Client: A helical glutamate on my target, an EexN family lipoprotein from Gammaproteobacteria, meets all three binding loops of my nanobody.

The target is: MTVRTLTSIAVLVALASASACSNRRIYEASHQNRLQECEKLADSQRQTCKAEYSESYDEYRRRLEAEK

The starting nanobody is: DVQLVESGGGSVQAGGSLRLSCAASGKVLALYAMGWFRQAPGKEREGVAAGRRSGGITYYADSVKGRFTVSLDNAENTVYLQMNSLKPEDTALYYCAARREPAPFPFAEEKFNYWGQGTQVTVSS

Structure prediction before any mutation:
């Protein structure tokens, strides 16, 4: 393998890794914002609100992959 | 791609009980939550009870807490609504519904992707 080939593979791996981290970060930030908004609700509603945003990114990905 | 079929509706006297069932078929593994809405004549449709497919998490409208119990059987892809201590104001057409995503609140109707045709519940005084 040439230096260009190794460099290209490393760049592709880095870009794929950055994209996966970005999707995870966007998902987690969105859920964190929703969870913070849940804290503003009355006690009776807060638990229900928090439960809606309790699915981790990994669980979410597994659920979507299961339909393939 | 997902079909919902309700059953178990009927007529009972106040104080009675009924159990509704909703069988889901098709691409059910991606579903996030399933549950029940109801619509009385001349009123807007309202959320009643719902459950997440994972985590054992359930949600209830205040008007039915303590009287209704929702449960999910993931092996059978079926959601149940056990309705106890029924009142005339529970009279409505009950719809099964399912969604693939979290929602800003559990009964955000516009987030529910799939709907059954409804089963009538009538509670006489």
């Amino acid at each position: 393998m040439t230096v260009r080939t190794l460099t290209s593979i490393a760049v592709l791996v880095a870009l794929a890794s950055a994209s996966a981290c970005s999707n995870r970060r966007i998902y987690e930030a969105s859920h964190q914002n929703r969870l913070q908004e849940c804290e503003k609700l009355a006690d009776s509603q807060r638990q229900t609100c928090k439960a809606e945003y309790s699915e981790s990114y990994d669980e979410y990905r597994r659920r979507l992959e299961a339909e393939k | 791609d997902v079909q919902l079929v309700e059953s178990g509706g009927g007529s009972v006297q106040a104080g009675g009980s009924l159990r509704l069932s909703c069988a889901a078929s098709g691409k059910v593994l991606a579903l996030y939550a399933m549950g029940w809405f109801r619509q009385a004549p001349g009123k807007e449709r309202e959320g009643v009870a719902a459950g997440r497919r994972s985590g054992g998490i359930t949600y209830y409208a205040d008007s039915v807490k303590g009287r209704f119990t929702v449960s999910l059987d993931n092996a059978e892809n079926t959601v149940y609504l056990q309705m106890n201590s029924l009142k005339p104001e529970d009279t409505a057409l009950y719809y099964c519904a399912a969604r693939r995503e979290p929602a800003p609140f559990p009964f955000a109707e516009e987030k529910f992707n799939y709907w059954g045709q409804g089963t009538q519940v009538t509670v006489s005084s």

Consultant: That is Glu52, numbering each chain sequentially rather than by an antibody scheme. The binder's CDR2 and CDR3 gather around it, while CDR1 also reaches the target's Arg63, Ala66 and Glu67. However believable they sound, these structures and binding effects are computed, not measured.

Client: Would I regret ordering the binder with Tyr32Thr and Pro106Asn?

Consultant: Probably; predicted binding gets worse. In CDR1, Tyr32 hydrogen-bonds to the target's Glu52 backbone and lies against Glu55 and Arg63. In CDR3, Pro106 rests on the target's Thr48. With both rings gone, the mutant has no reliable placement, and either swap could be responsible.

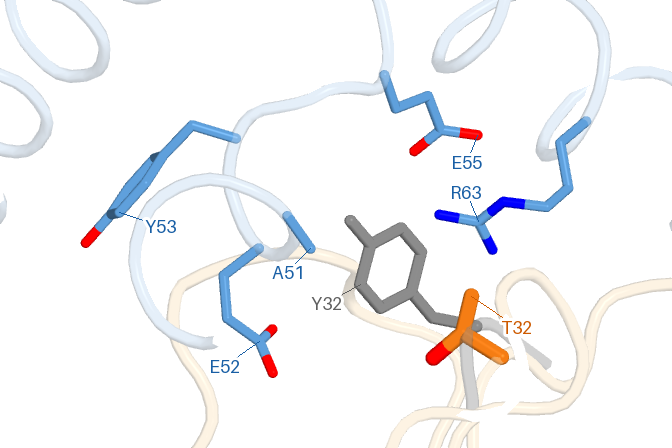
Tyr32Thr near target Glu52, Glu55 and Arg63, with the old side chain gray, the new one orange and target residues blue. Each close-up shows one of several predicted models, with close polar atoms joined by dashes; a bond that most other predictions lack is treated as absent in the text.

Client: Is the interaction likely to be reinforced by Pro102Leu?

Consultant: No, likely undermined. Pro102 in CDR3 sits against the target's Tyr53, and the leucine mutant finds no convincing pose. Leucine is also hydrophobic, so proline's compact shape or backbone restraint may be what matters.

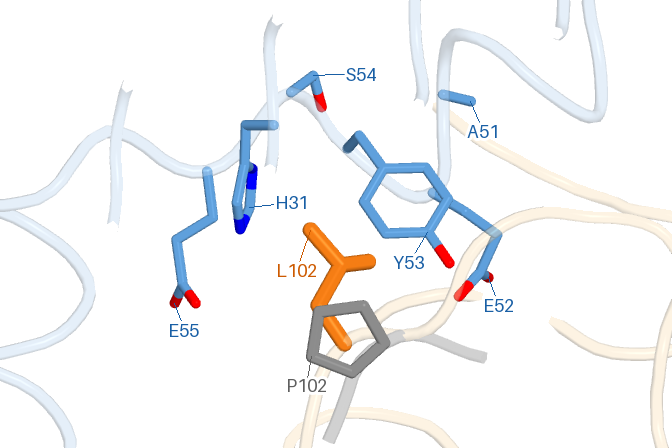
Pro102Leu, overlaid on the earlier pose, near target Glu52 and Tyr53.

Client: What's the verdict on Pro104Met?

Consultant: Favourable: predicted binding improves greatly. Pro104 in CDR3 only grazes the target's Tyr53. Methionine reaches the target's Arg34, Glu37, Leu41, Cys49 and Tyr53, and its backbone hydrogen-bonds to Tyr53, while binder Ala103 loses its bond to that residue. Binder Phe105 also gains contact with target Leu41, and binder Tyr32 and Pro102 with Glu52. The long, flexible side chain seems to fill space that proline leaves empty. This mutant becomes the working design.

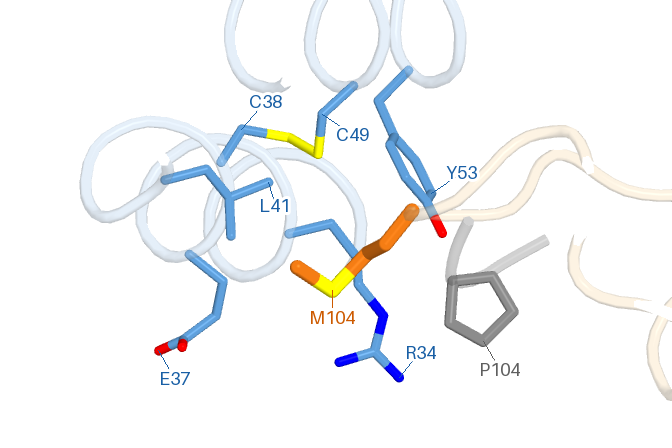
Pro104Met among target Arg34, Glu37, Leu41, Cys49 and Tyr53.

Client: Are Ser54His and Ala103Ser a pair I'd regret ordering?

Consultant: No, they improve predicted binding, and both join the working design. The contacts don't explain why. Binder position 54, in CDR2, has no stable target contact before or after, and Ser103 in CDR3 keeps alanine's backbone hydrogen bond to the target's Glu52. Neither swap can take the credit alone.

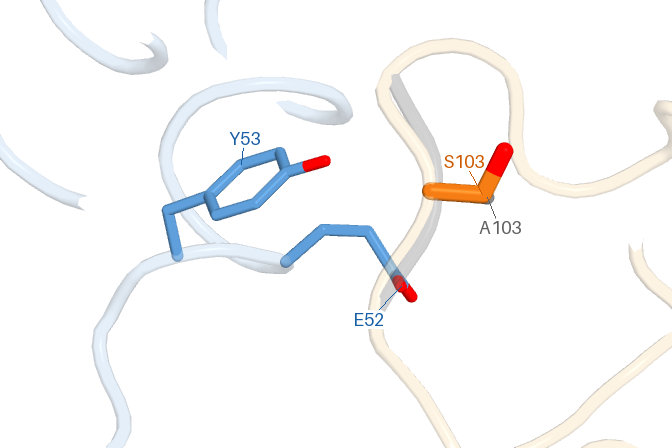
Ala103Ser beside target Glu52 and Tyr53.

Client: Is Phe105Tyr likely to strengthen the interaction?

Consultant: No, it likely leaves it about as is. Either ring at this CDR3 position leans on the target's Leu41, and the added hydroxyl finds no evident partner. The working design keeps phenylalanine.

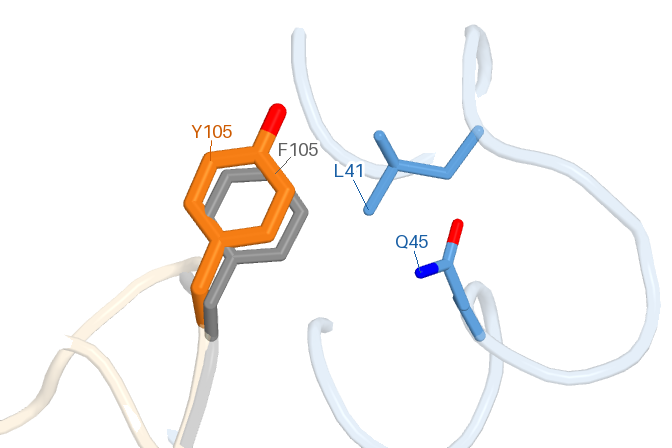
Phe105Tyr near target Leu41 and Gln45.

Client: How do you judge Leu29Tyr?

Consultant: Unfavourable, with much weaker predicted binding. Leu29 in CDR1 nestles against the target's Ala66 and Glu67, and its backbone hydrogen-bonds to Glu67. Tyrosine retains only the packing on Glu67. Binder Lys27 also loses its Glu67 contact, and binder Ala30 its hydrogen bond there. The bulky ring may unseat the loop.

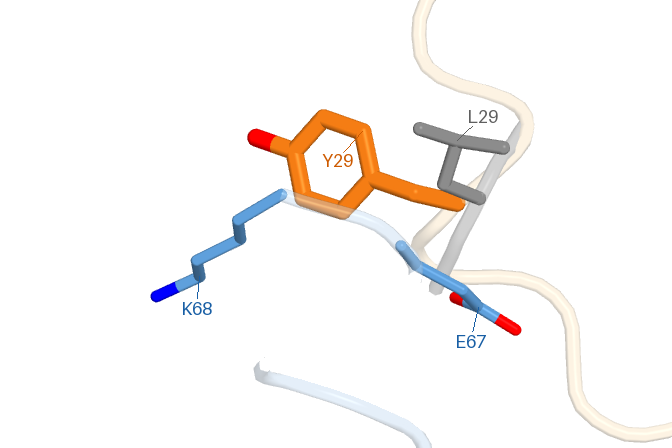
Leu29Tyr, with the old binder overlaid on the new pose, near target Glu67 and Lys68.

Client: Would Lys27Ser be an order to regret?

Consultant: Probably; binding is expected to worsen. Lys27 in CDR1 lies along the target's Glu67, which the short serine scarcely reaches. Lysine's length probably helps, and its positive charge may suit the glutamate, although no salt bridge is modelled.

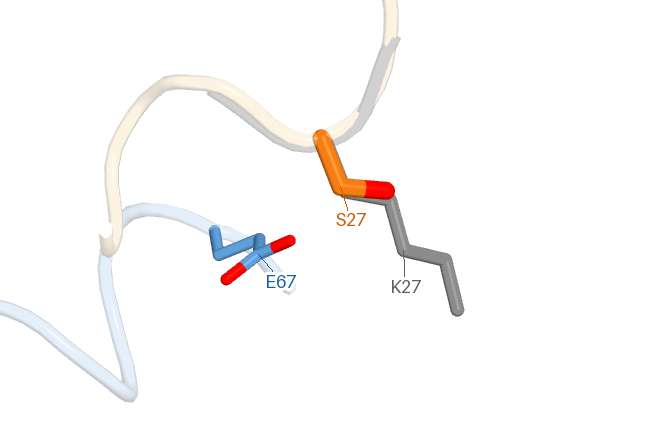
Lys27Ser beside target Glu67.

Client: Is Leu29Val likely to reinforce the interaction?

Consultant: No, likely to undermine it badly. Valine still touches the target's Glu67, but loses Ala66 and the backbone hydrogen bond. Binder Ala30 also loses its bond to Glu67, and binder Tyr32 and Arg100 let go of the target's Arg63. Since both a larger and a smaller side chain fare poorly, leucine's particular shape appears to seat CDR1.

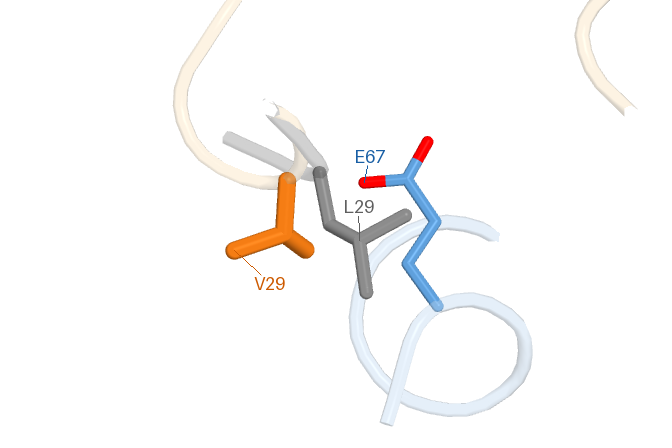
Leu29Val, with the old binder overlaid on the new pose, beside target Glu67.

Client: What's the verdict on Val28Leu with Phe105Trp?

Consultant: Unfavourable, with far weaker binding predicted. Trp105 in CDR3 still meets the target's Leu41. In CDR1, Leu28 lacks valine's backbone hydrogen bond to the target's Glu67, and binder Leu29 and Ala30 lose theirs too. That suggests a disturbed CDR1, though the pairing leaves the cause open.

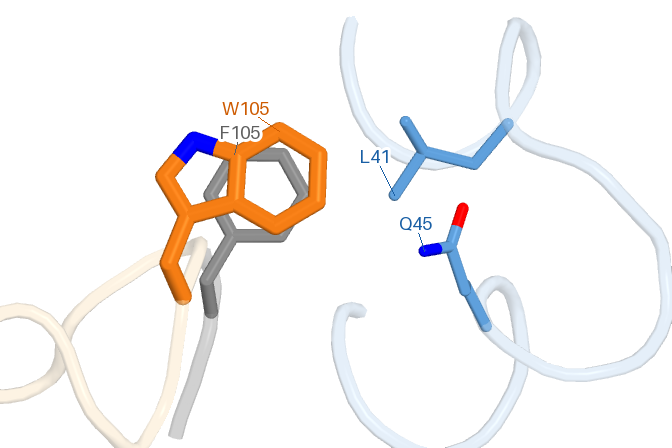
Phe105Trp near target Leu41 and Gln45.

Client: Is Ala30Lys something I'd regret, binding-wise?

Consultant: Probably; modelled binding declines. Both residues at this CDR1 position pack against the target's Glu67 and make backbone hydrogen bonds to Arg63 and Glu67, so the contacts offer no explanation. A positive charge near Arg63 might be unwelcome.

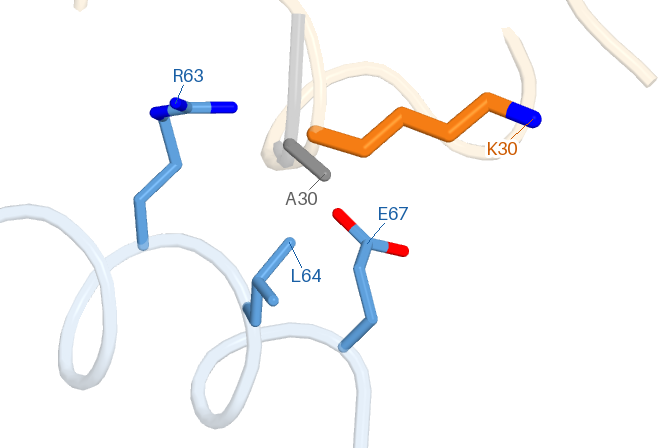
Ala30Lys near target Arg63, Leu64 and Glu67.

Client: Are Tyr32Phe and Gly55Ser likely to reinforce the interaction?

Consultant: Yes, likely so, and both enter the working design. Phe32 gives up the hydrogen bond to the target's Glu52 backbone but keeps its ring against Glu52, Glu55 and Arg63, so the hydroxyl looks dispensable. Binder position 55, in CDR2, makes no lasting target contact either way. Binder Ala30 and His54 now pack on target Arg63, and binder Pro106 on Glu52, while binder Arg52 loses a hydrogen bond to target Ser54. The gain belongs to the pair.

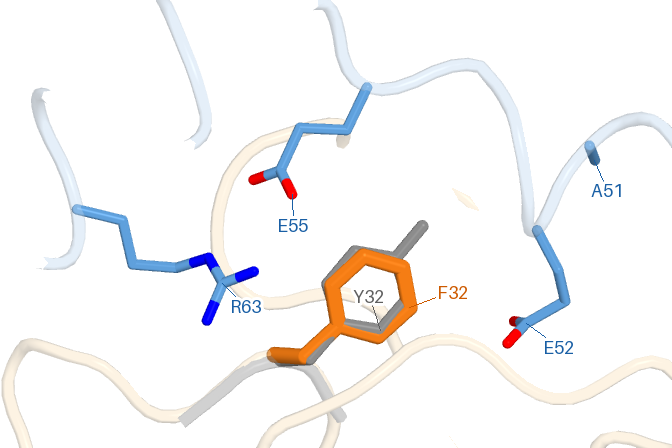
Tyr32Phe near target Glu52, Glu55 and Arg63.

Client: Your verdict on Leu29Gln with Arg99Gln?

Consultant: Unfavourable: predicted binding falls sharply, and no dependable pose emerges. One swap puts a polar group where leucine meets the target's Ala66 and Glu67. The other removes the charge behind CDR3's salt bridge from Arg99 to the target's Glu52. Either could be costly.

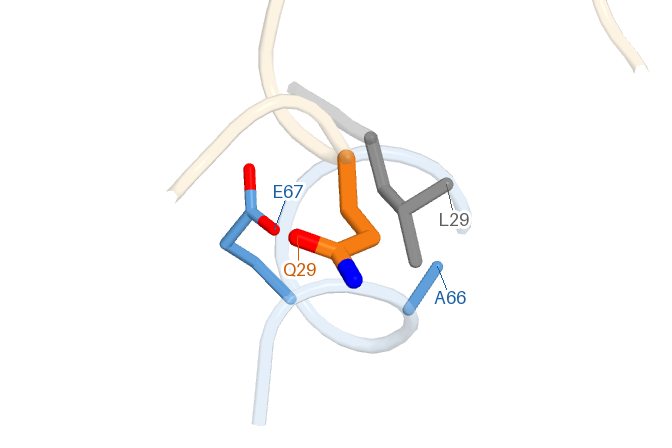
Leu29Gln, overlaid on the earlier pose, near target Ala66 and Glu67.

Client: Would I regret ordering Ile57Leu with Tyr59Glu?

Consultant: Probably; predicted binding gets much worse. In CDR2, Leu57 only brushes the target's Ala51, where isoleucine sits snugly. Glu59 touches and hydrogen-bonds to the target's Thr48, but loses tyrosine's packing and hydrogen bond with Glu52. Binder Arg52 trades its bond to the Ala51 backbone for one to Thr48, packs on Ala51 and forms a salt bridge with Glu52, while binder Ala30 loses its packing on target Arg63. The new contacts apparently don't compensate. An acid near Glu52 may be repelled, but the leucine could contribute too.

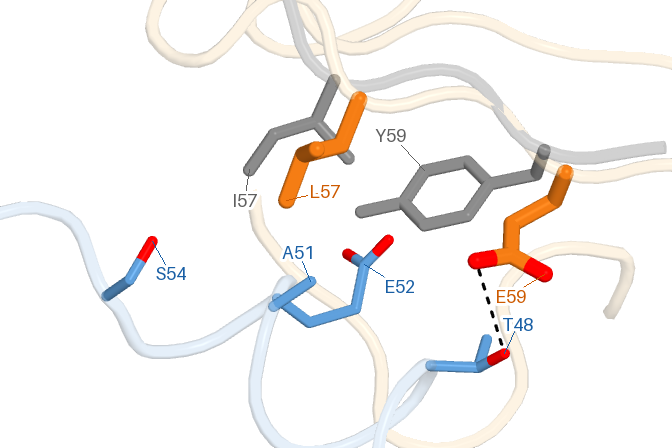
Tyr59Glu and Ile57Leu near target Thr48, Ala51 and Glu52.

Client: Is the interaction likely to be strengthened by Pro106Thr?

Consultant: No, likely weakened severely. Pro106 rests on the target's Thr48 and Glu52, and the threonine mutant has no trustworthy pose. The earlier mutant containing asparagine here also lacks one, which fits the idea that proline both packs and holds CDR3 in shape.

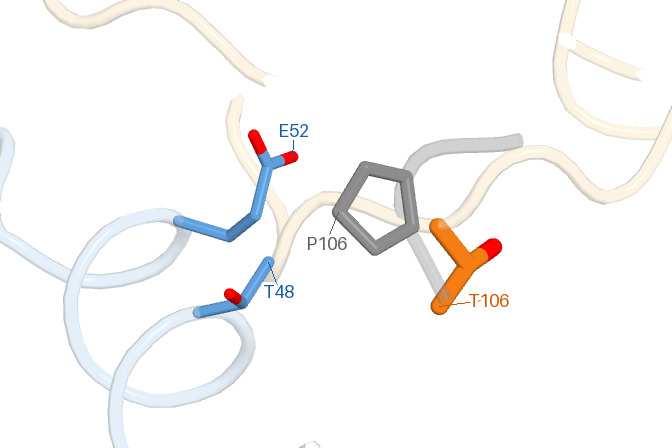
Pro106Thr, overlaid on the earlier pose, near target Thr48 and Glu52.

Client: What's the verdict on Arg99Lys with Ser103Arg?

Consultant: Unfavourable, with a large predicted loss of binding and no credible placement. Both original CDR3 residues hold the target's Glu52, Arg99 by a salt bridge and Ser103 through its backbone. Lysine keeps the charge but lacks arginine's reach and forked tip, while Arg103 may crowd the loop. Their effects can't be separated.

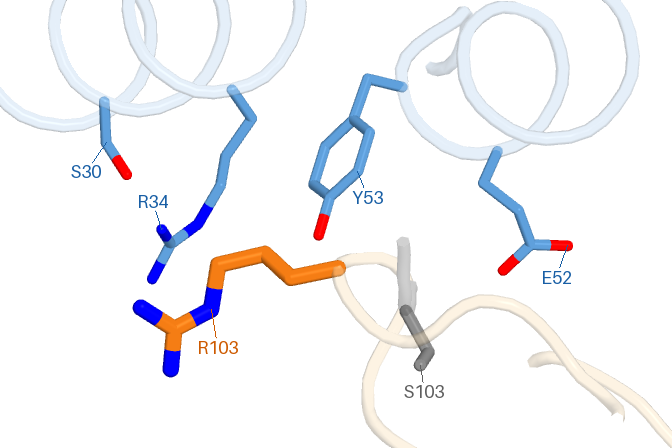
Ser103Arg, overlaid on the earlier pose, near target Arg34, Glu52 and Tyr53.

Client: And would I regret Leu29Asp with Arg99Ser?

Consultant: Probably; binding is expected to be far worse, and the pose is again uncertain. Aspartate replaces leucine's greasy surface with a negative charge near the target's Glu67, and serine cannot form the salt bridge to Glu52. Arg99 never changes alone, so its importance remains an inference.

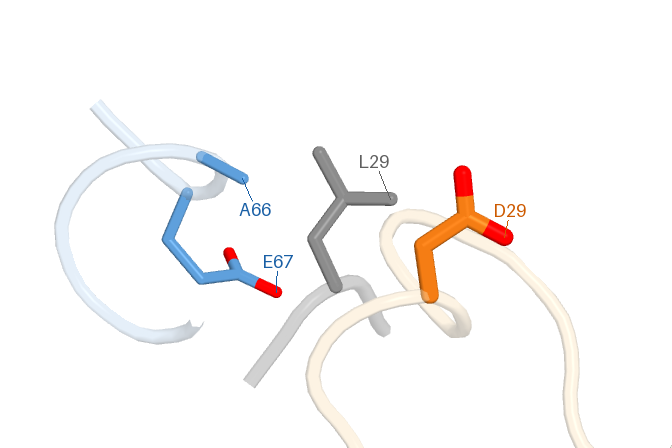
Leu29Asp near target Ala66 and Glu67.

Client: Which design comes out best overall?

Consultant: The working design carrying Tyr32Phe, Ser54His, Gly55Ser, Ala103Ser and Pro104Met. It is predicted to bind far better than the start, with a confidently modelled interface that includes a salt bridge from binder Arg100 to target Glu67.

Its sequence is: DVQLVESGGGSVQAGGSLRLSCAASGKVLALFAMGWFRQAPGKEREGVAAGRRHSGITYYADSVKGRFTVSLDNAENTVYLQMNSLKPEDTALYYCAARREPSMFPFAEEKFNYWGQGTQVTVSS

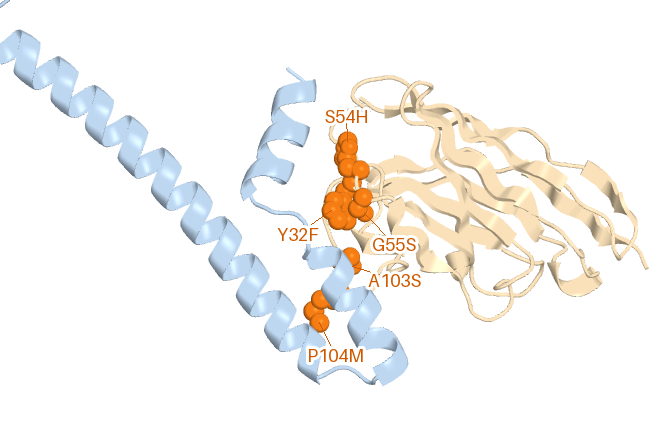
The final complex, with the target pale blue, the binder pale orange and side chains that differ from the start as orange spheres.

Client: So what does this target want from a binder?

Consultant: The predictions favour a long, flexible hydrophobic side chain at binder position 104, with methionine reaching the target's Arg34, Glu37, Cys49 and Tyr53. Around it, they favour prolines at 102 and 106, and phenylalanine or tyrosine at 105 against target Leu41.

Near the target's Glu52 and Ala51, they support keeping the binder's Arg99, Tyr59 and Ile57 and an aromatic ring at 32, although that evidence comes from paired swaps. At the target's Arg63, Ala66 and Glu67, they favour leucine at binder position 29, a small alanine at 30 and a long lysine at 27.

They weigh against resizing Leu29, replacing either of those prolines, or disturbing CDR1's backbone hydrogen bonds to Glu67. More tentatively, they discourage placing acids beside the target's Glu52 or Glu67.